Student: The target is a PaREP1 family protein from Sulfolobaceae, possibly a single domain: METLNESKKEFYTYFISTSKFYYDLSNTVNSPIVVCEMLYEAINAGIKLLSYYFSLQDKPRTEVVKELSSILGDWVEYYWNLGLTLHYDCYLSGNVDEDDIPLYENQVKDFISRVEEVVFG

The starting binder is a nanobody: EVQLVESGGGLVQPGRSLTLSCAASGFSSGIYEMGWYRQAPGKQRELVAAIEGGRINPADSVKGRFTISRDNAKNSIYLQMNSLRPEDTALYYCAAFEPGPFRVRAYWGQGTQVTVSS

In silico complex, binder last:
């Protein structure tokens, strides 16, 4: 029992550290488009962690987001939709206002904080 | 149609206080997040404090000095700035995020100038 709990902690720590790594990396890049993709990856890692934490990892992502939102609140869907904006509108389409980058960074920081509270308390 | 209107900026001496106000209107859906950002000459726009789904997130540089609050009935936020320092001199912007299917939209106000000088 103790060993199982420790293995779960290490597994969850890997994903939150991955989310934080992409967030930190976004602060070191000068390209707004690359910042957007790094922030999207930070969100993606956090959603993946939540999916494992709630045993939803085998479901399609859209279903995972809906179920997580039902459990945790609308912030899950909100931040997932932010990720879609970062990936499809900003990164893939190049449609970014550089003045929005600080807003995106603050949002992803809040998301990571919420995921951390859910999983680690 | 969407409007964020800041007010309350001005010239003040170090150590004094100011309260900034921002009123939001014209949003077709609820506003998820609102916050204050600032931009000093030659610097990038940076977070001051935000309310994100009811959570308050102040920047480290203003913790304990600045307090953000929200009046949901008026769709407004406020920034109480105490113990002002010359390095707080900046153009202060109100920002809001409107959620939507598959995207989130960011909106900015025009900014209100805060100058802290002897």
């Amino acid at each position: 029992m103790e060993t199982l709990n420790e293995s779960k902690k290490e597994f969850y720590t890997y994903f939150i550290s991955t989310s934080k790594f992409y967030y930190d990396l976004s602060n070191t890049v000068n390209s707004p488009i690359v910042v957007c993709e790094m922030l999207y990856e930070a969100i993606n890692a956090g959603i993946k962690l939540l999916s494992y934490y709630f045993s939803l990892q085998d479901k399609p992502r859209t279903e995972v987001v809906k179920e997580l939102s039902s459990i945790l609140g609308d912030w899950v869907e909100y931040y997932w939709n932010l990720g879609l904006t970062l990936h499809y509108d900003c990164y893939l389409s190049g449609n970014v206002d550089e003045d929005d980058i600080p807003l995106y960074e603050n949002q992803v920081k809040d998301f990571i904080s919420r995921v951390e509270e859910v999983v680690f308390g | 149609e969407v409007q964020l209107v800041e007010s309350g900026g001005g010239l003040v001496q170090p150590g004094r206080s100011l309260t900034l106000s921002c009123a939001a209107s014209g949003f077709s859906s609820g506003i998820y997040e609102m916050g204050w950002y600032r931009q000093a000459p030659g610097k990038q726009r940076e977070l001051v404090a935000a309310i994100e789904g009811g959570r308050i997130n102040p920047a480290d540089s203003v913790k304990g000095r600045f307090t953000i609050s929200r009046d949901n009935a008026k769709n407004s936020i406020y920034l109480q700035m105490n113990s002002l320092r010359p390095e707080d001199t900046a153009l202060y912007y109100c920002a809001a995020f409107e959620p939507g299917p598959f995207r989130v939209r960011a909106y900015w106000g025009q900014g209100t100038q805060v100058t802290v000088s002897s």

Where do they meet?

Tutor: The structures and binding changes are all computed for each variant, not measured. Numbering runs sequentially along each chain, without an antibody scheme. The site is helical. The binder's CDR1 and CDR3 meet a patch around target Tyr78, its framework and CDR3 cover target Leu103, and its CDR2 faces the target's charged Asp110, Arg114 and Glu117. Each round is compared with the baseline, the best design so far.

Student: What does P58Y+F97V do?

Tutor: It is predicted to be strongly deleterious. Binder Pro58 in CDR2 has no consistent contact, while Phe97 in CDR3 rests against target Leu103 and Gln107. The variant cannot be placed reliably, and neither substitution can be blamed alone.

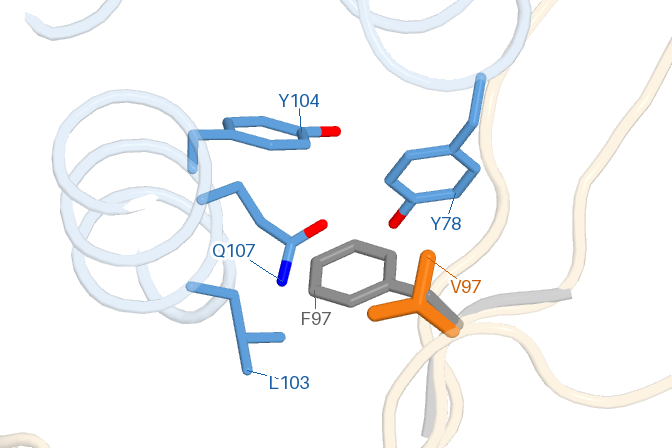
F97V overlaid on the baseline pose, with the old side chain gray, the new one orange and target residues, including Leu103 and Gln107, blue. Each close-up shows one of several predicted models, with close polar atoms joined by dashes; the text goes by what most predictions agree on, which may be fewer bonds.

Student: And R55G?

Tutor: Computed binding goes down sharply. In CDR2, Arg55 forms salt bridges with target Asp110 and Glu117, hydrogen-bonds to Ser113 and lies against Arg114 despite their like charge. Glycine offers none of that, which probably explains why no dependable pose emerges.

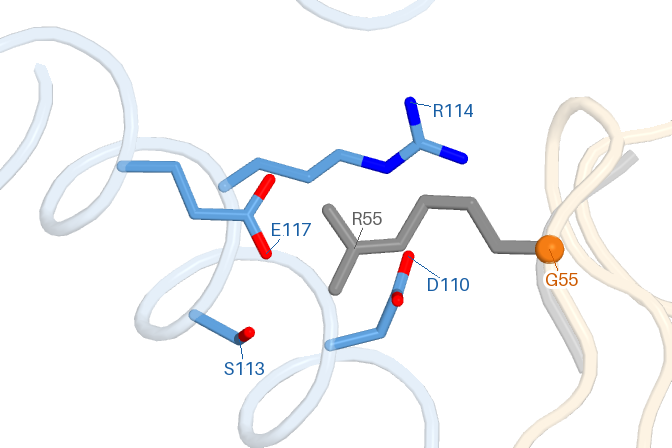
R55G overlaid near target Asp110, Ser113, Arg114 and Glu117.

Student: How about Y32E in CDR1?

Tutor: The modelled interface deteriorates badly. Binder Tyr32 leans on target Tyr78, and a charged carboxylate is probably a poor replacement in that aromatic pairing, though the new arrangement is uncertain.

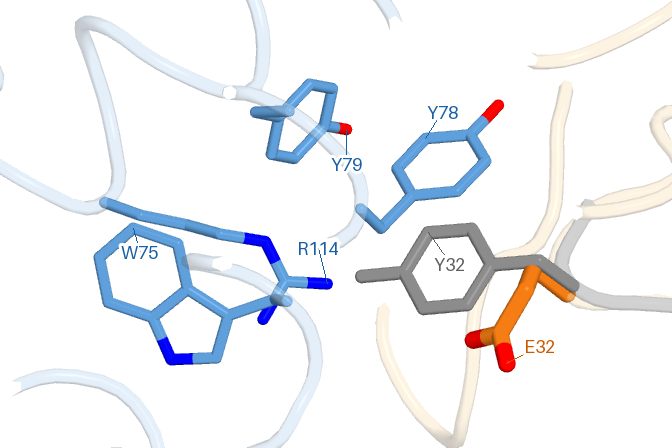
Y32E overlaid near target Trp75 and Tyr78.

Student: What happens with R103P+V104T in CDR3?

Tutor: The pair is expected to reduce affinity greatly. Binder Arg103 only grazes the target, but Val104 nestles among target Tyr78, Asn81 and Leu82, with a backbone hydrogen bond to Thr85. Threonine adds polarity there and proline restricts the backbone. Either could be responsible, and no clear pose settles it.

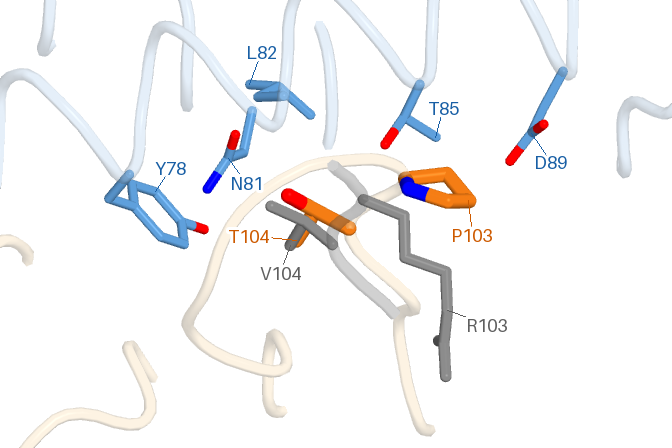
R103P+V104T overlaid near target Tyr78, Leu82 and Thr85.

Student: And E33F+R55E?

Tutor: Computed binding falls steeply, leaving the pose unresolved. In CDR1, Glu33 hydrogen-bonds to target Tyr79, which a phenylalanine side chain cannot do. Reversing the charge at binder position 55 may also turn attraction to target Asp110 and Glu117 into repulsion.

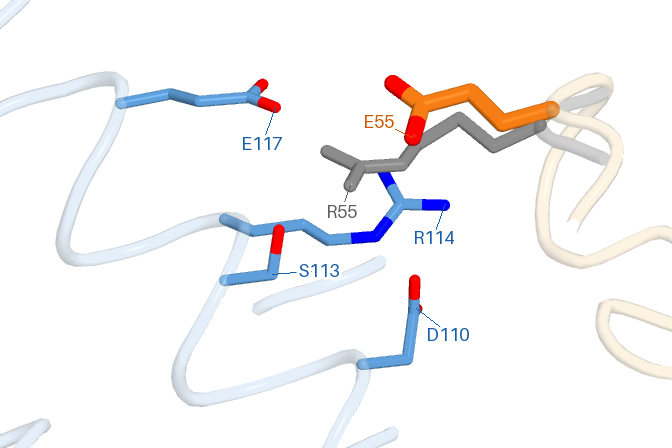
R55E overlaid near target Asp110 and Glu117.

Student: What about E52V+R55K in CDR2?

Tutor: This is predicted to be very deleterious, with no trustworthy placement. Binder Glu52 hydrogen-bonds to target Asn106 and sits against Asp110, polar surroundings for valine. Lysine keeps the charge at position 55 but may not span the partners of arginine's broad guanidinium group. The two effects cannot be separated.

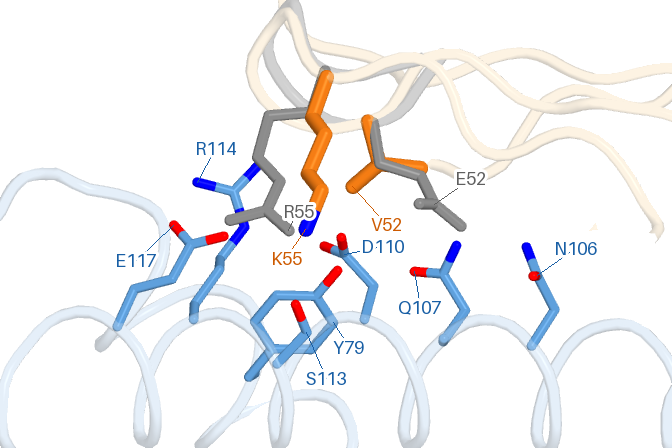
E52V+R55K overlaid near target Asn106, Asp110 and Glu117.

Student: How does G100E fare?

Tutor: The modelled interface deteriorates, though less severely. In CDR3, Gly100 makes a backbone hydrogen bond with target Asn81. Glutamate may crowd the loop or disfavor its shape, but its contacts are uncertain.

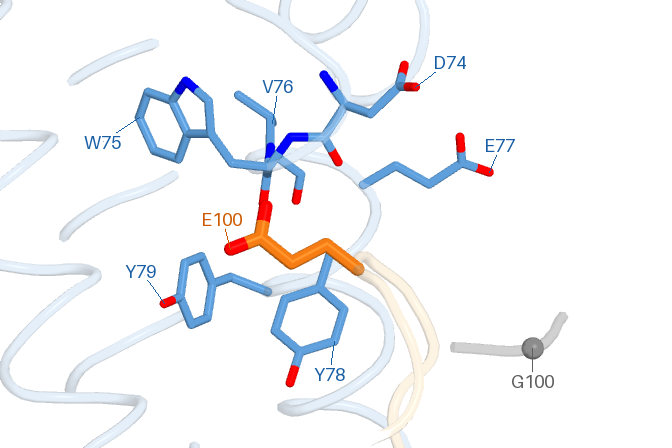
G100E overlaid near target Glu77 and Tyr78.

Student: And A95M+P101S, also in CDR3?

Tutor: Expected affinity drops a long way, and no reliable pose remains. Binder Ala95 fits against target Leu103, while Pro101 brushes target Asn81. Methionine might be too bulky, or serine might loosen the loop.

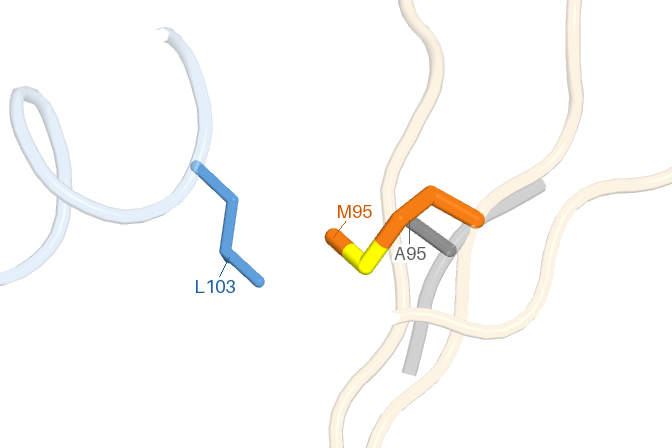
A95M beside target Leu103.

Student: What does Y32D+G100A give?

Tutor: A large fall in computed binding, without a settled pose. Binder Tyr32 loses the ring that meets target Tyr78, and alanine may disturb the backbone bond to target Asn81. That echoes the single substitutions at both positions.

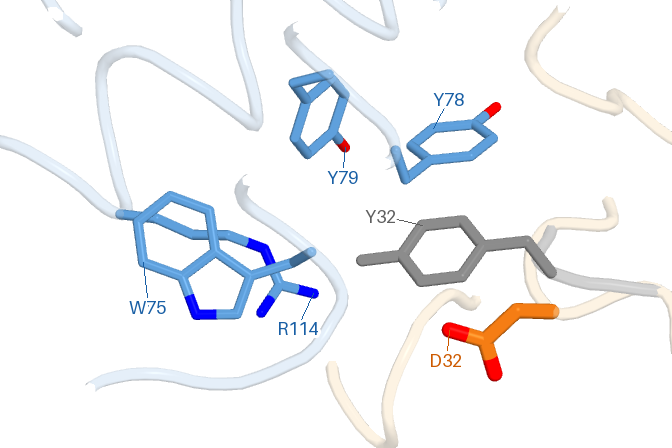
Y32D overlaid near target Trp75 and Tyr78.

Student: What about A106P in CDR3?

Tutor: It is predicted to be beneficial. Binder Ala106 hardly reaches target Asp100 and Leu103, whereas proline packs against Asp100 and Tyr104. Binder Phe102 also gains a backbone hydrogen bond to target Asn81. The ring plausibly fills space and steadies the loop. A106P enters the baseline.

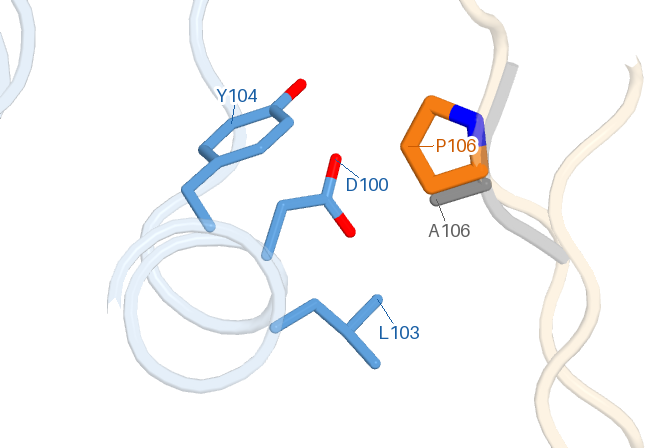
A106P beside target Asp100, Leu103 and Tyr104.

Student: And V104H on that baseline?

Tutor: The modelled interface deteriorates greatly. Histidine keeps valine's contacts with target Tyr78, Asn81, Leu82 and Thr85. Elsewhere, though, binder Arg55 loses its bond to target Ser113, Ala95 its packing with target Leu103, and Phe102 its bond to target Asn81. The larger ring may shift the whole binder.

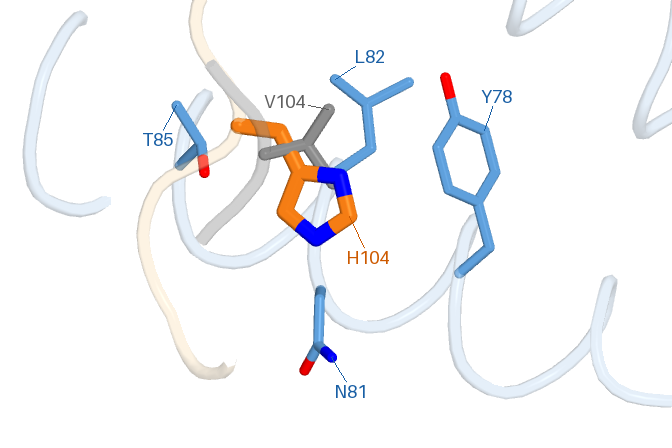
V104H among target Tyr78, Asn81, Leu82 and Thr85.

Student: How about F97P+F102G?

Tutor: It is expected to reduce affinity substantially, and its placement is unclear. Two CDR3 rings disappear: Phe97 from target Leu103 and Gln107, and Phe102 from target Leu84. Proline could also distort the backbone.

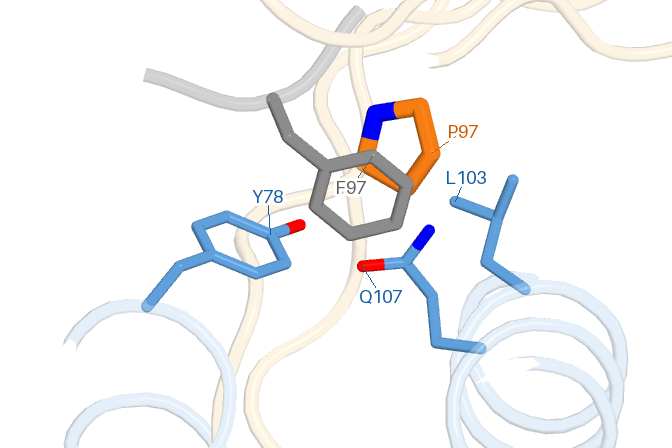
F97P overlaid near target Leu103 and Gln107.

Student: And N57P+F97R?

Tutor: Computed binding goes far down, with no convincing pose. Proline removes the CDR2 amide that hydrogen-bonds to target Asn106, while arginine would bring charge beside the target's hydrophobic Leu103. Either may be costly.

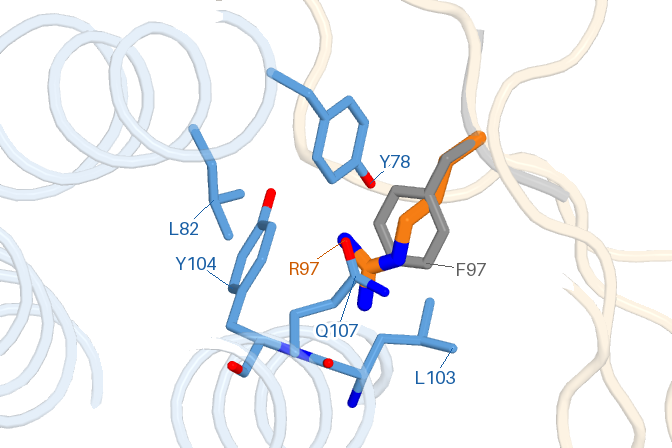
F97R overlaid near target Leu82, Leu103 and Gln107.

Student: What does F97A do alone?

Tutor: On this baseline it is predicted to be strongly deleterious. A methyl group presumably cannot replace the ring's packing against target Leu103 and Gln107, and the binder's position becomes uncertain.

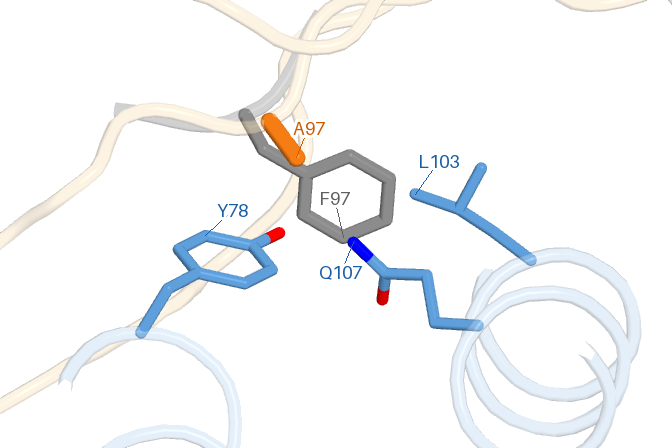
F97A beside target Tyr78, Leu103 and Gln107.

Student: What about F102T+V104M?

Tutor: The modelled interface deteriorates markedly. Methionine retains valine's contacts, but binder Thr102 loses both the packing with target Leu84 and the backbone bond to Asn81, merely skimming Thr85 and Asp89. Either threonine itself or methionine's extra length could displace the loop.

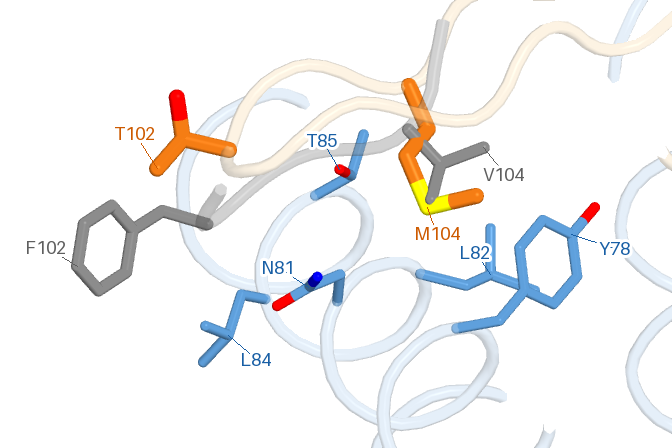
F102T+V104M beside target Tyr78, Asn81 and Leu84.

Student: And E52Q+F102G?

Tutor: Computed binding goes up, and both join the baseline. Binder Glu52, by now in a salt bridge with target Arg114, becomes a glutamine that hydrogen-bonds to it. Binder Gly102 gives up packing with target Leu84 but keeps the backbone bond to Asn81. These contacts do not obviously explain the gain, and neither substitution can take sole credit.

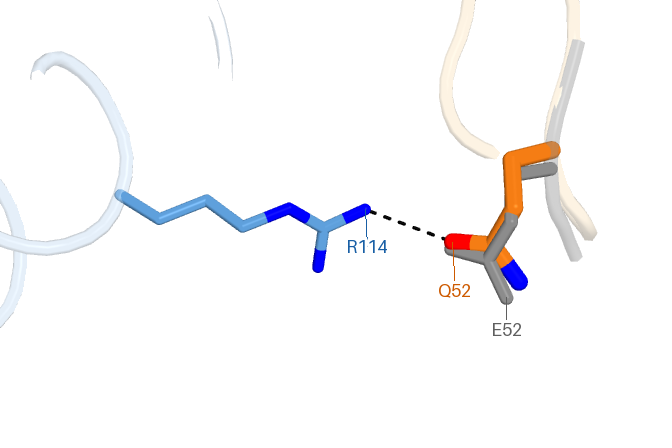
E52Q beside target Arg114.

Student: How does Y32G+P101L fare?

Tutor: It is expected to reduce affinity. Binder Tyr32 now rests on target Trp75 and Tyr78, and Pro101 lightly touches target Asn81. Neither replacement holds a contact. Binder Glu33 is no longer near the like charge of target Asp110, but the lost aromatic packing probably outweighs any relief.

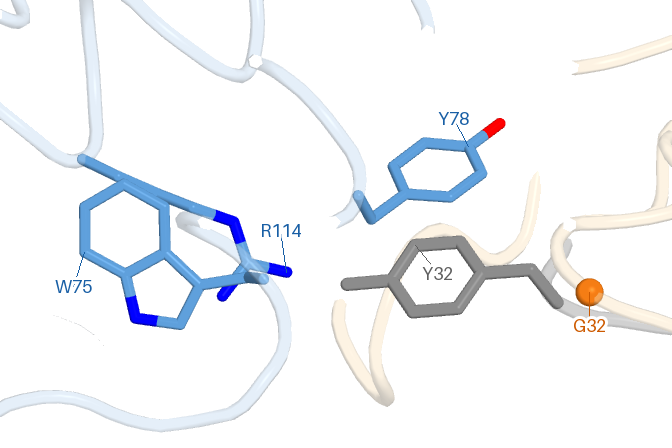
Y32G beside target Trp75 and Tyr78.

Student: And F97D+G100E?

Tutor: That is predicted to be highly deleterious, with the pose in doubt. Aspartate puts charge where binder Phe97 meets target Leu103, Tyr104 and Gln107, and glutamate may again upset the backbone bond to target Asn81.

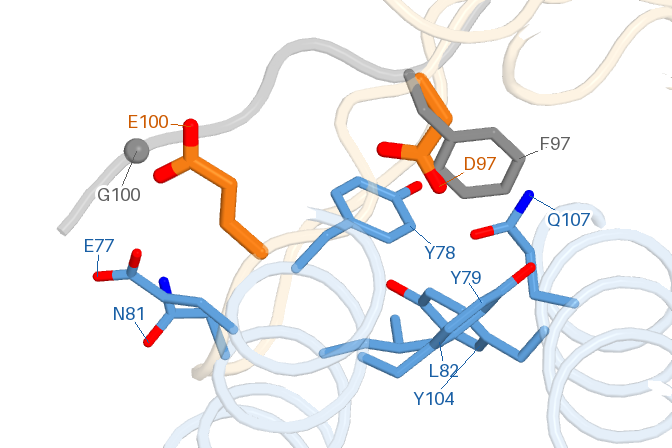
F97D+G100E overlaid near target Asn81, Tyr104 and Gln107.

Student: What about Q52D+F97A?

Tutor: The modelled interface improves, and both are kept. Where binder Gln52 hydrogen-bonds to target Arg114, Asp52 makes a backbone bond to it, hydrogen-bonds to target Asn106 and packs against Asp110 despite their like charge. Binder Ala97 keeps only faint contacts. Binder Pro106 gains packing with target Leu103 as Ala95 loses it, and binder Tyr37 loses its bond to target Asn106. Since F97A alone fares badly on the earlier baseline, it seems to depend on the changes at position 52, 102 or both.

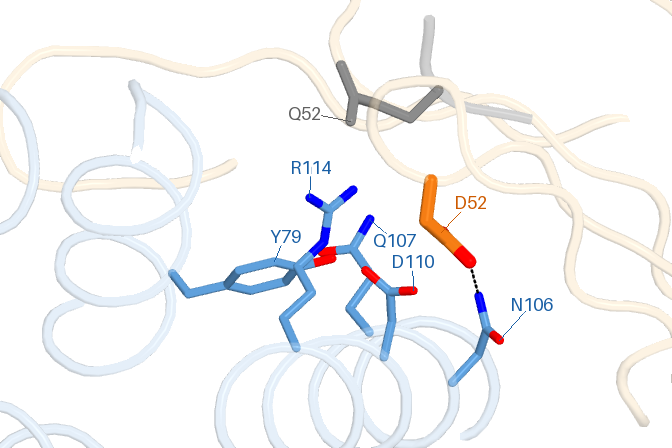
Q52D beside target Asn106, Asp110 and Arg114.

Student: Which design is best overall?

Tutor: The one carrying E52D+F97A+F102G+A106P, with a confidently modelled interface and predicted binding far better than at the start: EVQLVESGGGLVQPGRSLTLSCAASGFSSGIYEMGWYRQAPGKQRELVAAIDGGRINPADSVKGRFTISRDNAKNSIYLQMNSLRPEDTALYYCAAAEPGPGRVRPYWGQGTQVTVSS

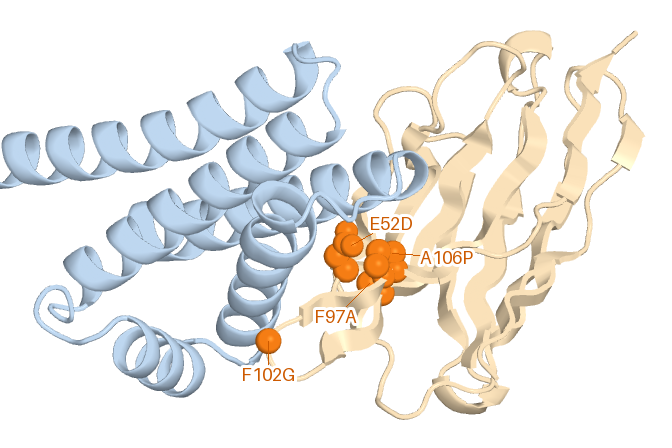
The final complex, with the target pale blue, the binder pale orange and side chains that differ from the start as orange spheres.

Student: So what does this target want from a binder?

Tutor: The predictions favor arginine at binder position 55, bridging target Asp110 and Glu117, and an aromatic tyrosine at 32, against target Trp75 and Tyr78. In CDR3 they favor compact valine at 104 beside target Leu82, proline at 106 against target Asp100, Leu103 and Tyr104, and glycine at 100. The binder's framework Tyr37 and Trp108 cover target Leu103, and its Arg45 pairs with target Asp99, though no round tests them.

Short, polar Asp52 and small Ala97 and Gly102 suit the binder in combination, with no evidence that any helps alone. The predictions argue against acidic residues at 32 or 100, losing Arg55, and enlarging Val104. Variants with charge or proline at 97 also fare poorly, though always alongside another substitution.